# Side-chain substitutions in a minibinder against a surface-adhesin protein E-like domain

The target is a surface-adhesin protein E-like domain-containing protein from Pseudomonadota, possibly represented here by a single domain.

Target sequence: MHKIFYLSVFFFLFPSHVFSEWNVIAENEEAKIFVDPGSIRKVDKGVKSIWALKNFKKDNRKINSRQFKLEFDCENDEFRRMIRVSFSGHFSSGLPIKDYFKPEDWRSIDDDELFKALFQKTCKKIN

Starting binder sequence: MTKREKIRARIKELNARIAAMDKISDAIKDKVPSFGKQEKKELDEFKAAYMGTLYEIDDLEKELL

Folding the sequences together gives this model.
């Protein structure tokens, strides 16, 4: 029983440096894009996946937010959408509606201003 | 069963669960605007289960890479 006190992981437990915390990354007149940096995964050589939230600014839409599972090819400057889930409410509230079951083809990040900004954050090297 | 075979079986089960939840979502989507407080609470629980299932599939797929 004495060793239970010393089995405390207080000194050897560090909080994960990755938290599920959504940050604003990009914005235009229609929407803000938030990212879950804790969802970033390496899925292939030079390819990362991430979950992002597009939150529409105007009310009175049937769809007021969307979540995306995105893949970024950090070597070729391309992205593709793997999953889209639409929500009737803002900030992923309300009824989820999954719109796509098949990954899109790769596209240049230059084709989408908002996803280009997310790409730069996701693929950015530490200096 | 191997660890990889167990993971693949779980992903198949979770994908079937998503498909069933998609049918529920389609059946009720036109009624959501008329939902009261209790139905909205149940909708929040449904959304949490739906998104949690998608996240688990994603995590499991990464284990196979």
């Amino acid at each position: 029983m004495h060793k239970i006190f010393y089995l405390s992981v207080f000194f050897f437990l560090f909080p994960s440096h990755v938290f599920s915390e959504w940050n604003v990354i990009a914005e235009n007149e229609e929407a803000k894009i938030f990212v879950d940096p804790g969802s970033i995964r390496k899925v292939d050589k030079g390819v990362k996946s991430i979950w992002a939230l597009k939150n529409f600014k105007k009310d009175n839409r049937k769809i007021n937010s969307r979540q995306f599972k995105l893949e970024f090819d950090c070597e070729n400057d391309e992205f593709r959408r793997m999953i889209r889930v639409s929500f009737s409410g803002h900030f992923s509230s309300g009824l989820p509606i999954k719109d796509y079951f098949k990954p899109e083809d790769w596209r240049s990040i230059d084709d989408d201003e908002l996803f280009k900004a997310l790409f730069q954050k996701t693929c950015k090297k530490i200096n | 069963m191997t660890k990889r075979e167990k993971i693949r079986a779980r992903i198949k089960e979770l994908n079937a669960r998503i498909a069933a939840m998609d049918k529920i979502s389609d059946a009720i989507k036109d009624k959501v605007p008329s939902f009261g407080k209790q139905e909205k609470k149940e909708l929040d629980e449904f959304k949490a289960a739906y998104m949690g299932t998608l996240y688990e599939i994603d995590d499991l797929e990464k284990e196979l890479l």

All structures and binding outcomes below are computed predictions, and none has been tested by experiment.

## The C-terminal end of helix 2

The first variant is F35->M/K62->W. The binder's F35 lies in a loop without lasting target contact, while K62, in helix 2, rests against target R41 and V43, close to the like charge of target K69. Predicted binding is greatly improved, and the variant becomes the parent. In a shifted pose, W62 lies against target R41 and hydrogen-bonds to the backbone of target K42, while M35 remains uninvolved. Removing a positive charge from this basic patch is a plausible cause, although the substitutions are not tested separately.

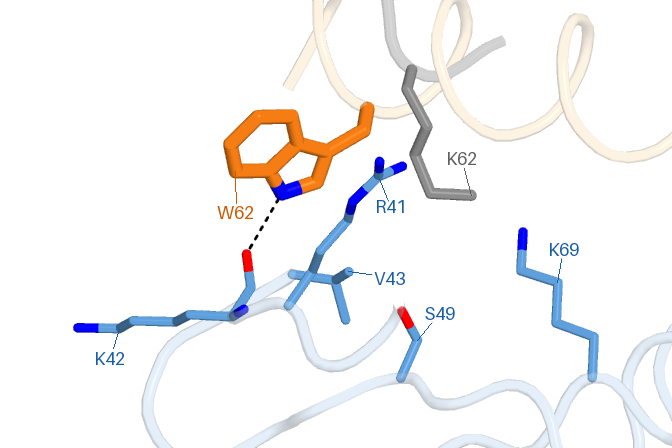
K62->W near target R41, K42, V43 and K69, with the old side chain in gray, the new one in orange and target residues in blue. In every panel, a dashed line is a polar contact in that particular model; a bond that most other predictions lack is treated as absent in the text.

## The middle of helix 2

K47->I/Y55->W alters both ends of the helix's central stretch. Binder K47 touches target F87 and P96 and hydrogen-bonds to the backbone of target S92; binder Y55 meets target W51 and hydrogen-bonds to target Q67. The variant comes out far behind in the prediction, with no reliable placement on the target. Lost hydrogen bonds or poorly fitting shapes could be responsible, at either position.

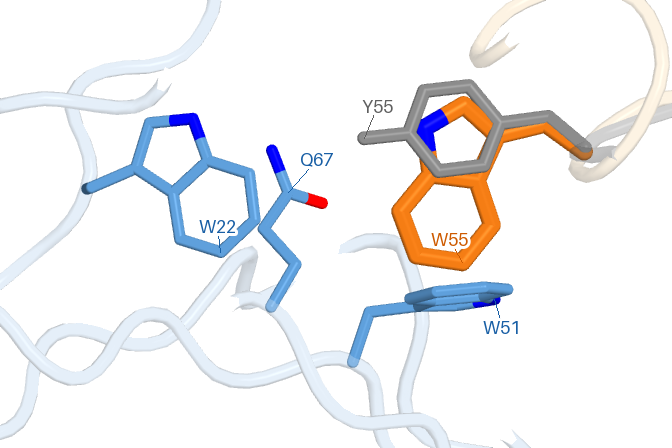
Y55->W, laid onto the parent's pose, with target W22, W51 and Q67.

K47->A/Y55->I replaces the same residues, which reach target F87 and W51 respectively, with smaller nonpolar ones. Predicted binding is essentially unchanged, and the parent is kept. The binder shifts: A47 has no lasting contact, I55 meets target K98, and W62 gains a hydrogen bond to target E104. The original hydrogen bonds at 47 and 55 thus seem dispensable, at least when other contacts form.

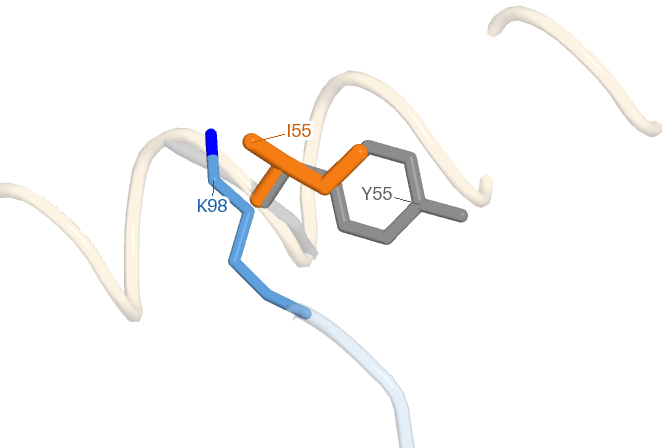
Y55->I beside target K98, with the parent laid onto the new pose.

In K47->G/Y55->N, the binder's lysine beside target F87 and P96 loses its side chain, and the tyrosine on target W51 becomes a short amide. This is expected to be a much weaker binder, and its position is uncertain. Glycine may loosen the helix, and asparagine offers little surface to cover a tryptophan.

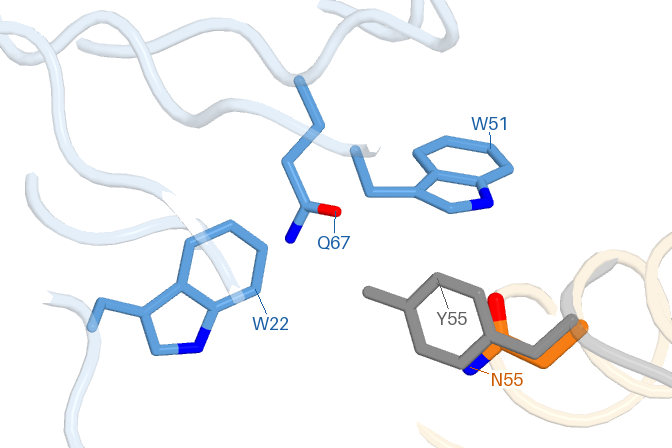
Y55->N, laid onto the parent's pose, with target W22, W51 and Q67.

Y50->M changes only the binder's tyrosine that lies over target V85 and P96. Predicted binding is much weaker, and no dependable complex emerges. Methionine is also hydrophobic, so the loss suggests that this patch needs the broad, rigid shape of a ring, or possibly the tyrosine hydroxyl.

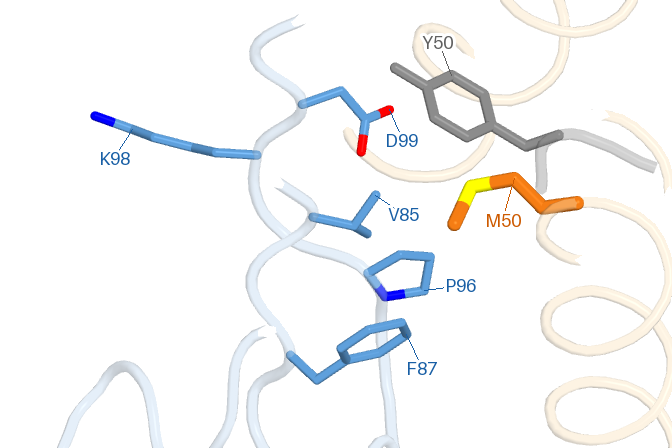
Y50->M among target V85, F87, P96 and K98.

## The binder's C-terminus

L65->V shortens the binder's last residue, which leans on target V43. Predicted binding is reduced. The pose moves, and V65 only grazes a different set of target residues, including K54, R81, L114 and F115. Valine may be too short to hold the terminus against target V43.

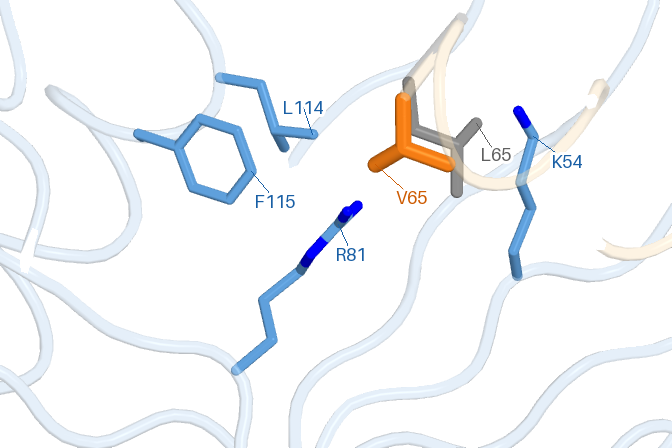
L65->V near target K54, R81, L114 and F115, with the parent laid onto the new pose.

## Helix 2 along the target's strands

L54->H puts a polar ring in place of a helix 2 leucine that only brushes target V85. The variant falls far behind in the prediction and cannot be placed reliably. Such a light contact does not explain so large a loss, though a polar group may be costly beside this nonpolar surface.

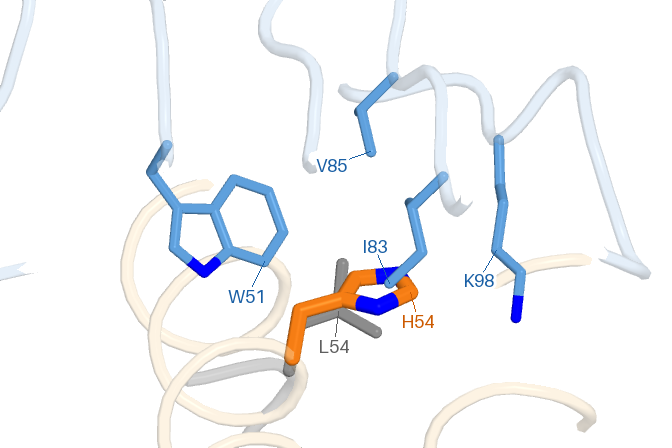
L54->H, laid onto the parent's pose, with target W51, I83, V85 and K98.

E45->M/K47->P combines a position lacking steady target contact with the binder's lysine that touches target F87, P96 and S92. Predicted binding is weaker. Neither new residue engages the target in the shifted pose, although binder Y55 picks up target I97. Proline lacks the backbone NH that a helix uses for hydrogen bonding, which makes it the likelier cause.

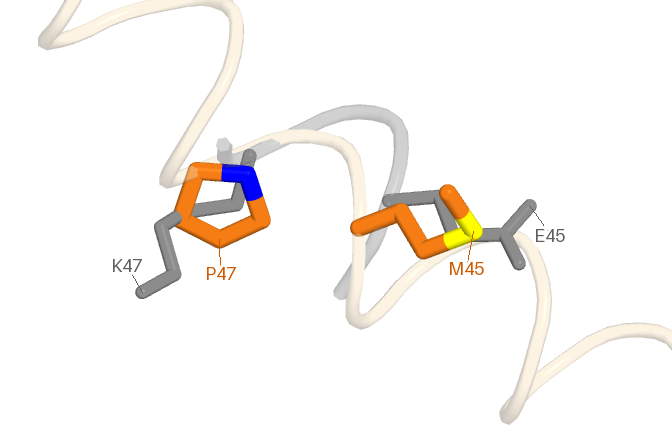
E45->M/K47->P, with the parent laid onto the new pose and no target residue close enough to be drawn.

Y50->R introduces a charge where the binder's ring covers target V85 and P96. Predicted binding is sharply reduced, leaving no trustworthy binding mode. Like methionine, arginine is flexible and nonaromatic, so both results point to a need for the ring.

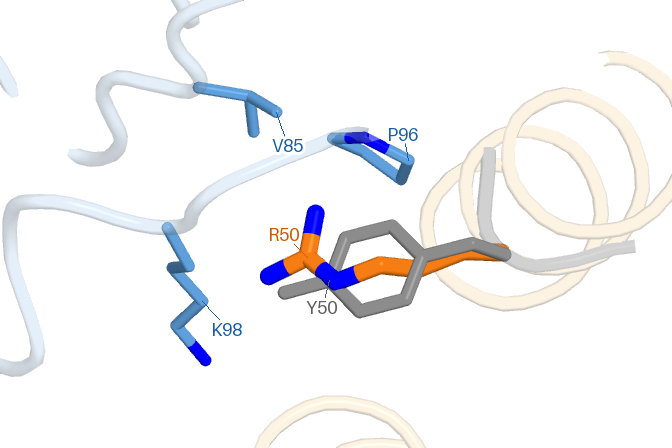
Y50->R, laid onto the parent's pose, with target V85, P96 and K98.

Y55->R replaces the binder's tyrosine that contacts target W51 and Q67. The variant comes out ahead in the prediction and is the new parent. R55 keeps the contact with target W51 but not the hydrogen bond to Q67, and a shift in pose brings binder L43 against target G94. Arginine can lay its flat, charged end on a tryptophan ring, which may explain the gain.

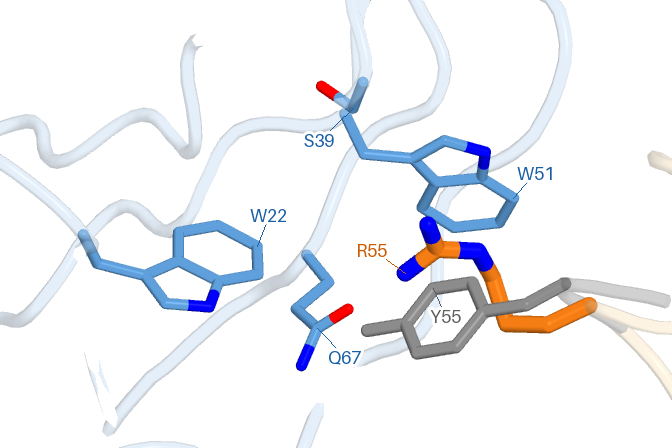
Y55->R with target W22, S39, W51 and Q67.

L54->R/D58->N again changes the leucine at the edge of target V85, together with a binder aspartate that forms salt bridges with target R41 and K69 and a hydrogen bond to target W51. Predicted binding is much weaker, with no settled placement. Adding a positive charge and removing a negative one both seem ill suited to this basic patch, and their effects cannot be separated.

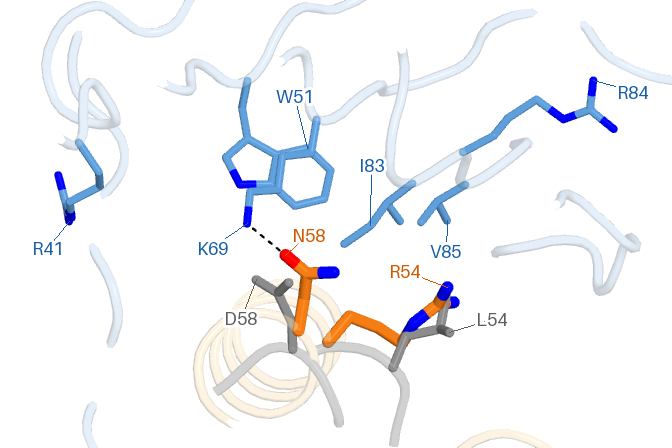
L54->R/D58->N with target R41, W51, K69, I83 and V85.

Y50->M is next made in the parent carrying R55, where the tyrosine still covers target V85 and P96. It is again expected to be a far weaker binder and again cannot be positioned with confidence. The apparent need for the ring therefore holds in both backgrounds.

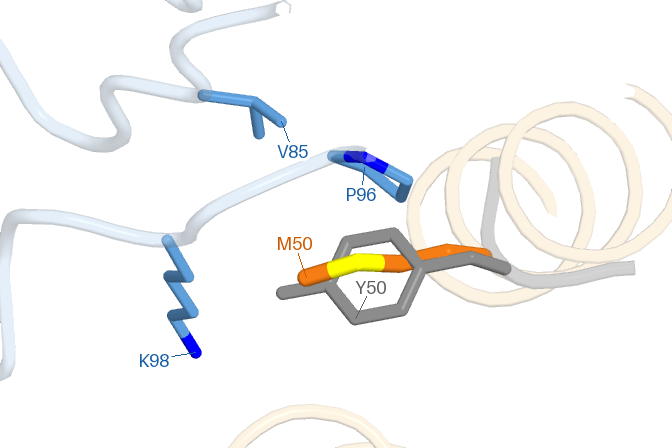
Y50->M, laid onto the parent's pose, with target V85, P96 and K98.

## The target's loop and the neighbouring surface

D26->E/K47->A lengthens a helix 1 aspartate with no lasting target contact and trims the lysine that reaches target F87, P96 and the S92 backbone. Predicted binding is improved, and both substitutions pass into the parent. As the pose shifts, A47 sits against target F87 and P96, and E26 grazes target I97. Binder M51 gains contact with target Q67, while binder D58 loses its salt bridge to target R41. A small, helix-favoring alanine may let the helix settle more snugly, but E26 could also contribute.

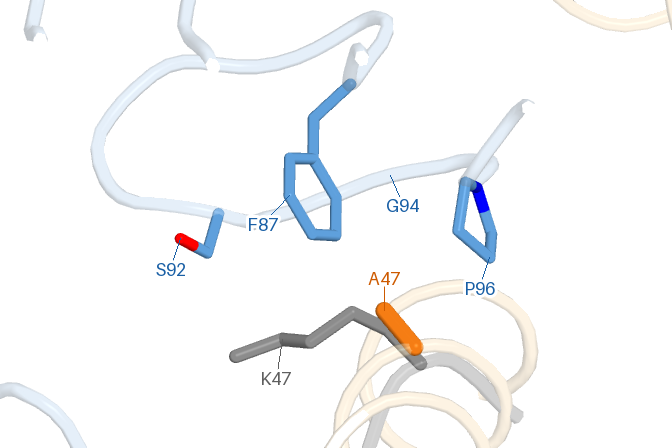
K47->A with target F87, S92, G94 and P96, the parent laid onto the new pose.

K3->R/R55->F pairs a helix 1 position that does not engage the target with the binder's arginine, which in this parent rests on target W51 and forms a salt bridge with target D36. The variant comes out far behind in the prediction. The binder adopts a different pose, with F55 against target I97 and K98 and R3 still unengaged. Phenylalanine cannot pair with an aspartate, so position 55 is the more probable source of the loss.

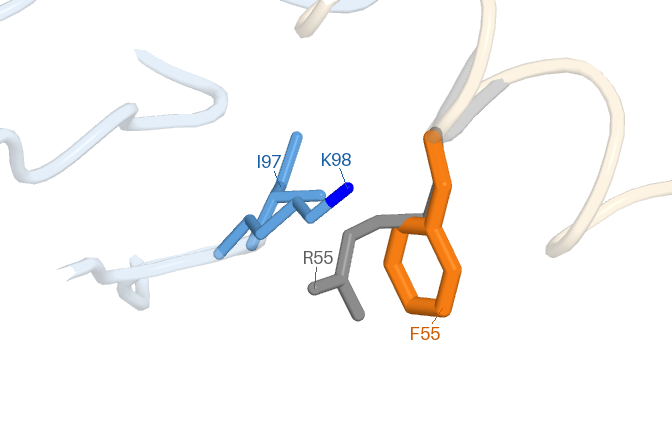
R55->F beside target I97 and K98, with the parent laid onto the new pose.

L43->F/A49->V enlarges two helix 2 residues: L43 lies on target G94 and L95, and A49 just reaches target F10. Predicted binding is reduced. In the shifted pose, F43 keeps the same partners, V49 loses its contact, and binder K29 meets target I97. The contacts give no clear explanation, though extra bulk or valine's low helix propensity may matter.

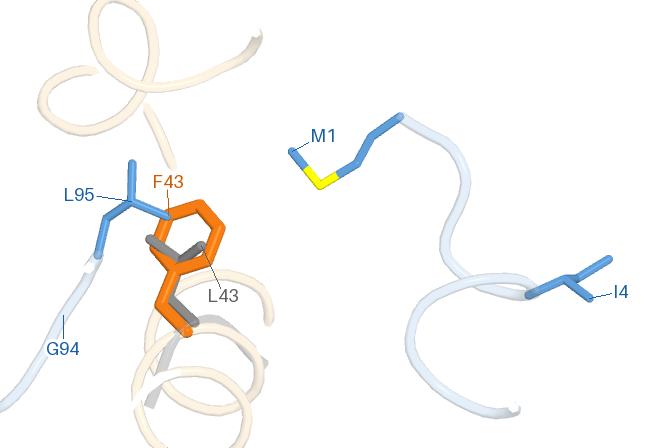
L43->F with target M1, I4, G94 and L95.

M51->R replaces the binder's methionine nestled among target W51, Q67, V85 and F87. Predicted binding is weaker. R51 retains target F87 but turns toward target S92, hydrogen-bonding to its backbone, and binder A47 loses target P96 as the pose moves. The charged side chain apparently avoids a largely nonpolar site, and its hydrogen bond does not make up for the lost packing.

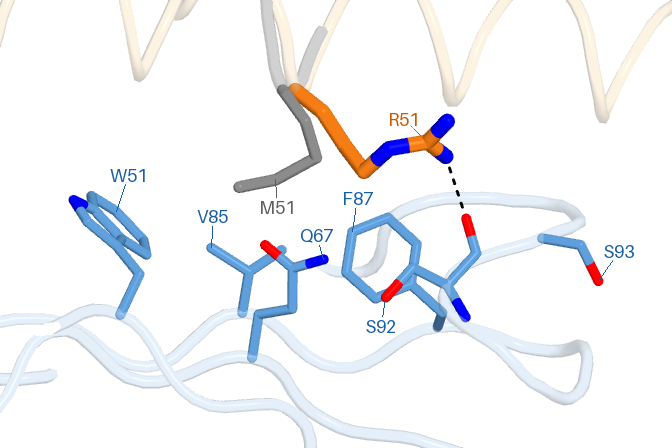
M51->R with target W51, Q67, V85, F87 and S92.

E26->K/L65->M reverses the charge of the binder residue grazing target I97 and exchanges the terminal leucine on target V43. Predicted binding stays about the same, so the parent is retained. The pose shifts, with M65 still on target V43, K26 free of steady contact and binder K29 touching target I97. Unless the effects cancel, charge matters little at 26, and methionine, unlike valine, is long enough at 65.

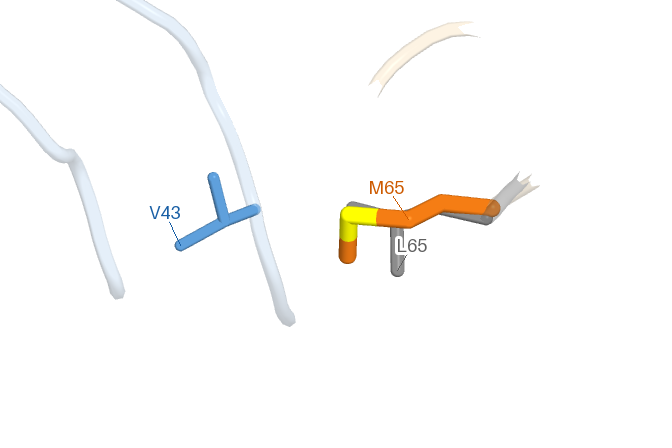
L65->M beside target V43.

## What the target wants from a binder

The best design carries D26->E/F35->M/K47->A/Y55->R/K62->W. Its interface is predicted with confidence, and it is expected to be a much stronger binder than the starting design.

Final binder sequence: MTKREKIRARIKELNARIAAMDKISEAIKDKVPSMGKQEKKELDEFAAAYMGTLREIDDLEWELL

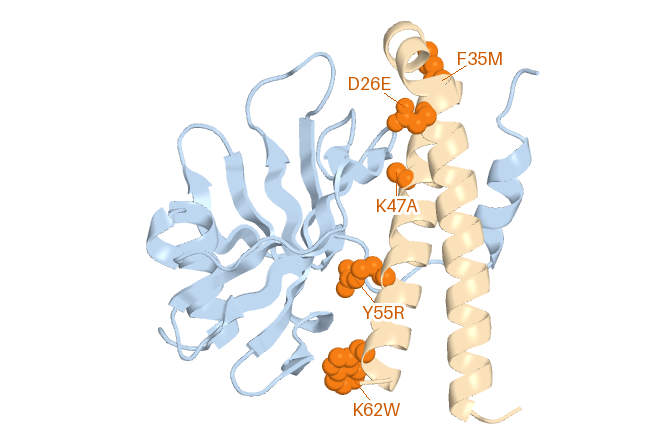
The final complex, with the target in pale blue, the binder in pale orange and side chains that differ from the start as orange spheres.

The predictions favor a largely nonpolar centre on helix 2: tyrosine at 50 over target V85 and P96, methionine at 51 among target W51, Q67, V85 and F87, and leucine at 54, which finally rests on target F101. Alanine suits position 47 beside target F87 and P96. Binder I28, V32, L43 and F46 gather around target L95, although of these only L43 is varied.

Toward the C-terminus, the favored side chains complement the target's charges. Binder R55 pairs with target D36 while covering target W51, and binder D58 and D59 pair with target K69 and R41 respectively. An uncharged tryptophan at 62 lies against target R41, and leucine or methionine at 65 reaches target V43.

The predictions disfavor methionine or arginine at 50, arginine at 51, histidine at 54 and valine at 65. Paired substitutions also argue, less directly, against glycine or proline at 47, phenylalanine at 55, and any added positive charge facing target R41 and K69.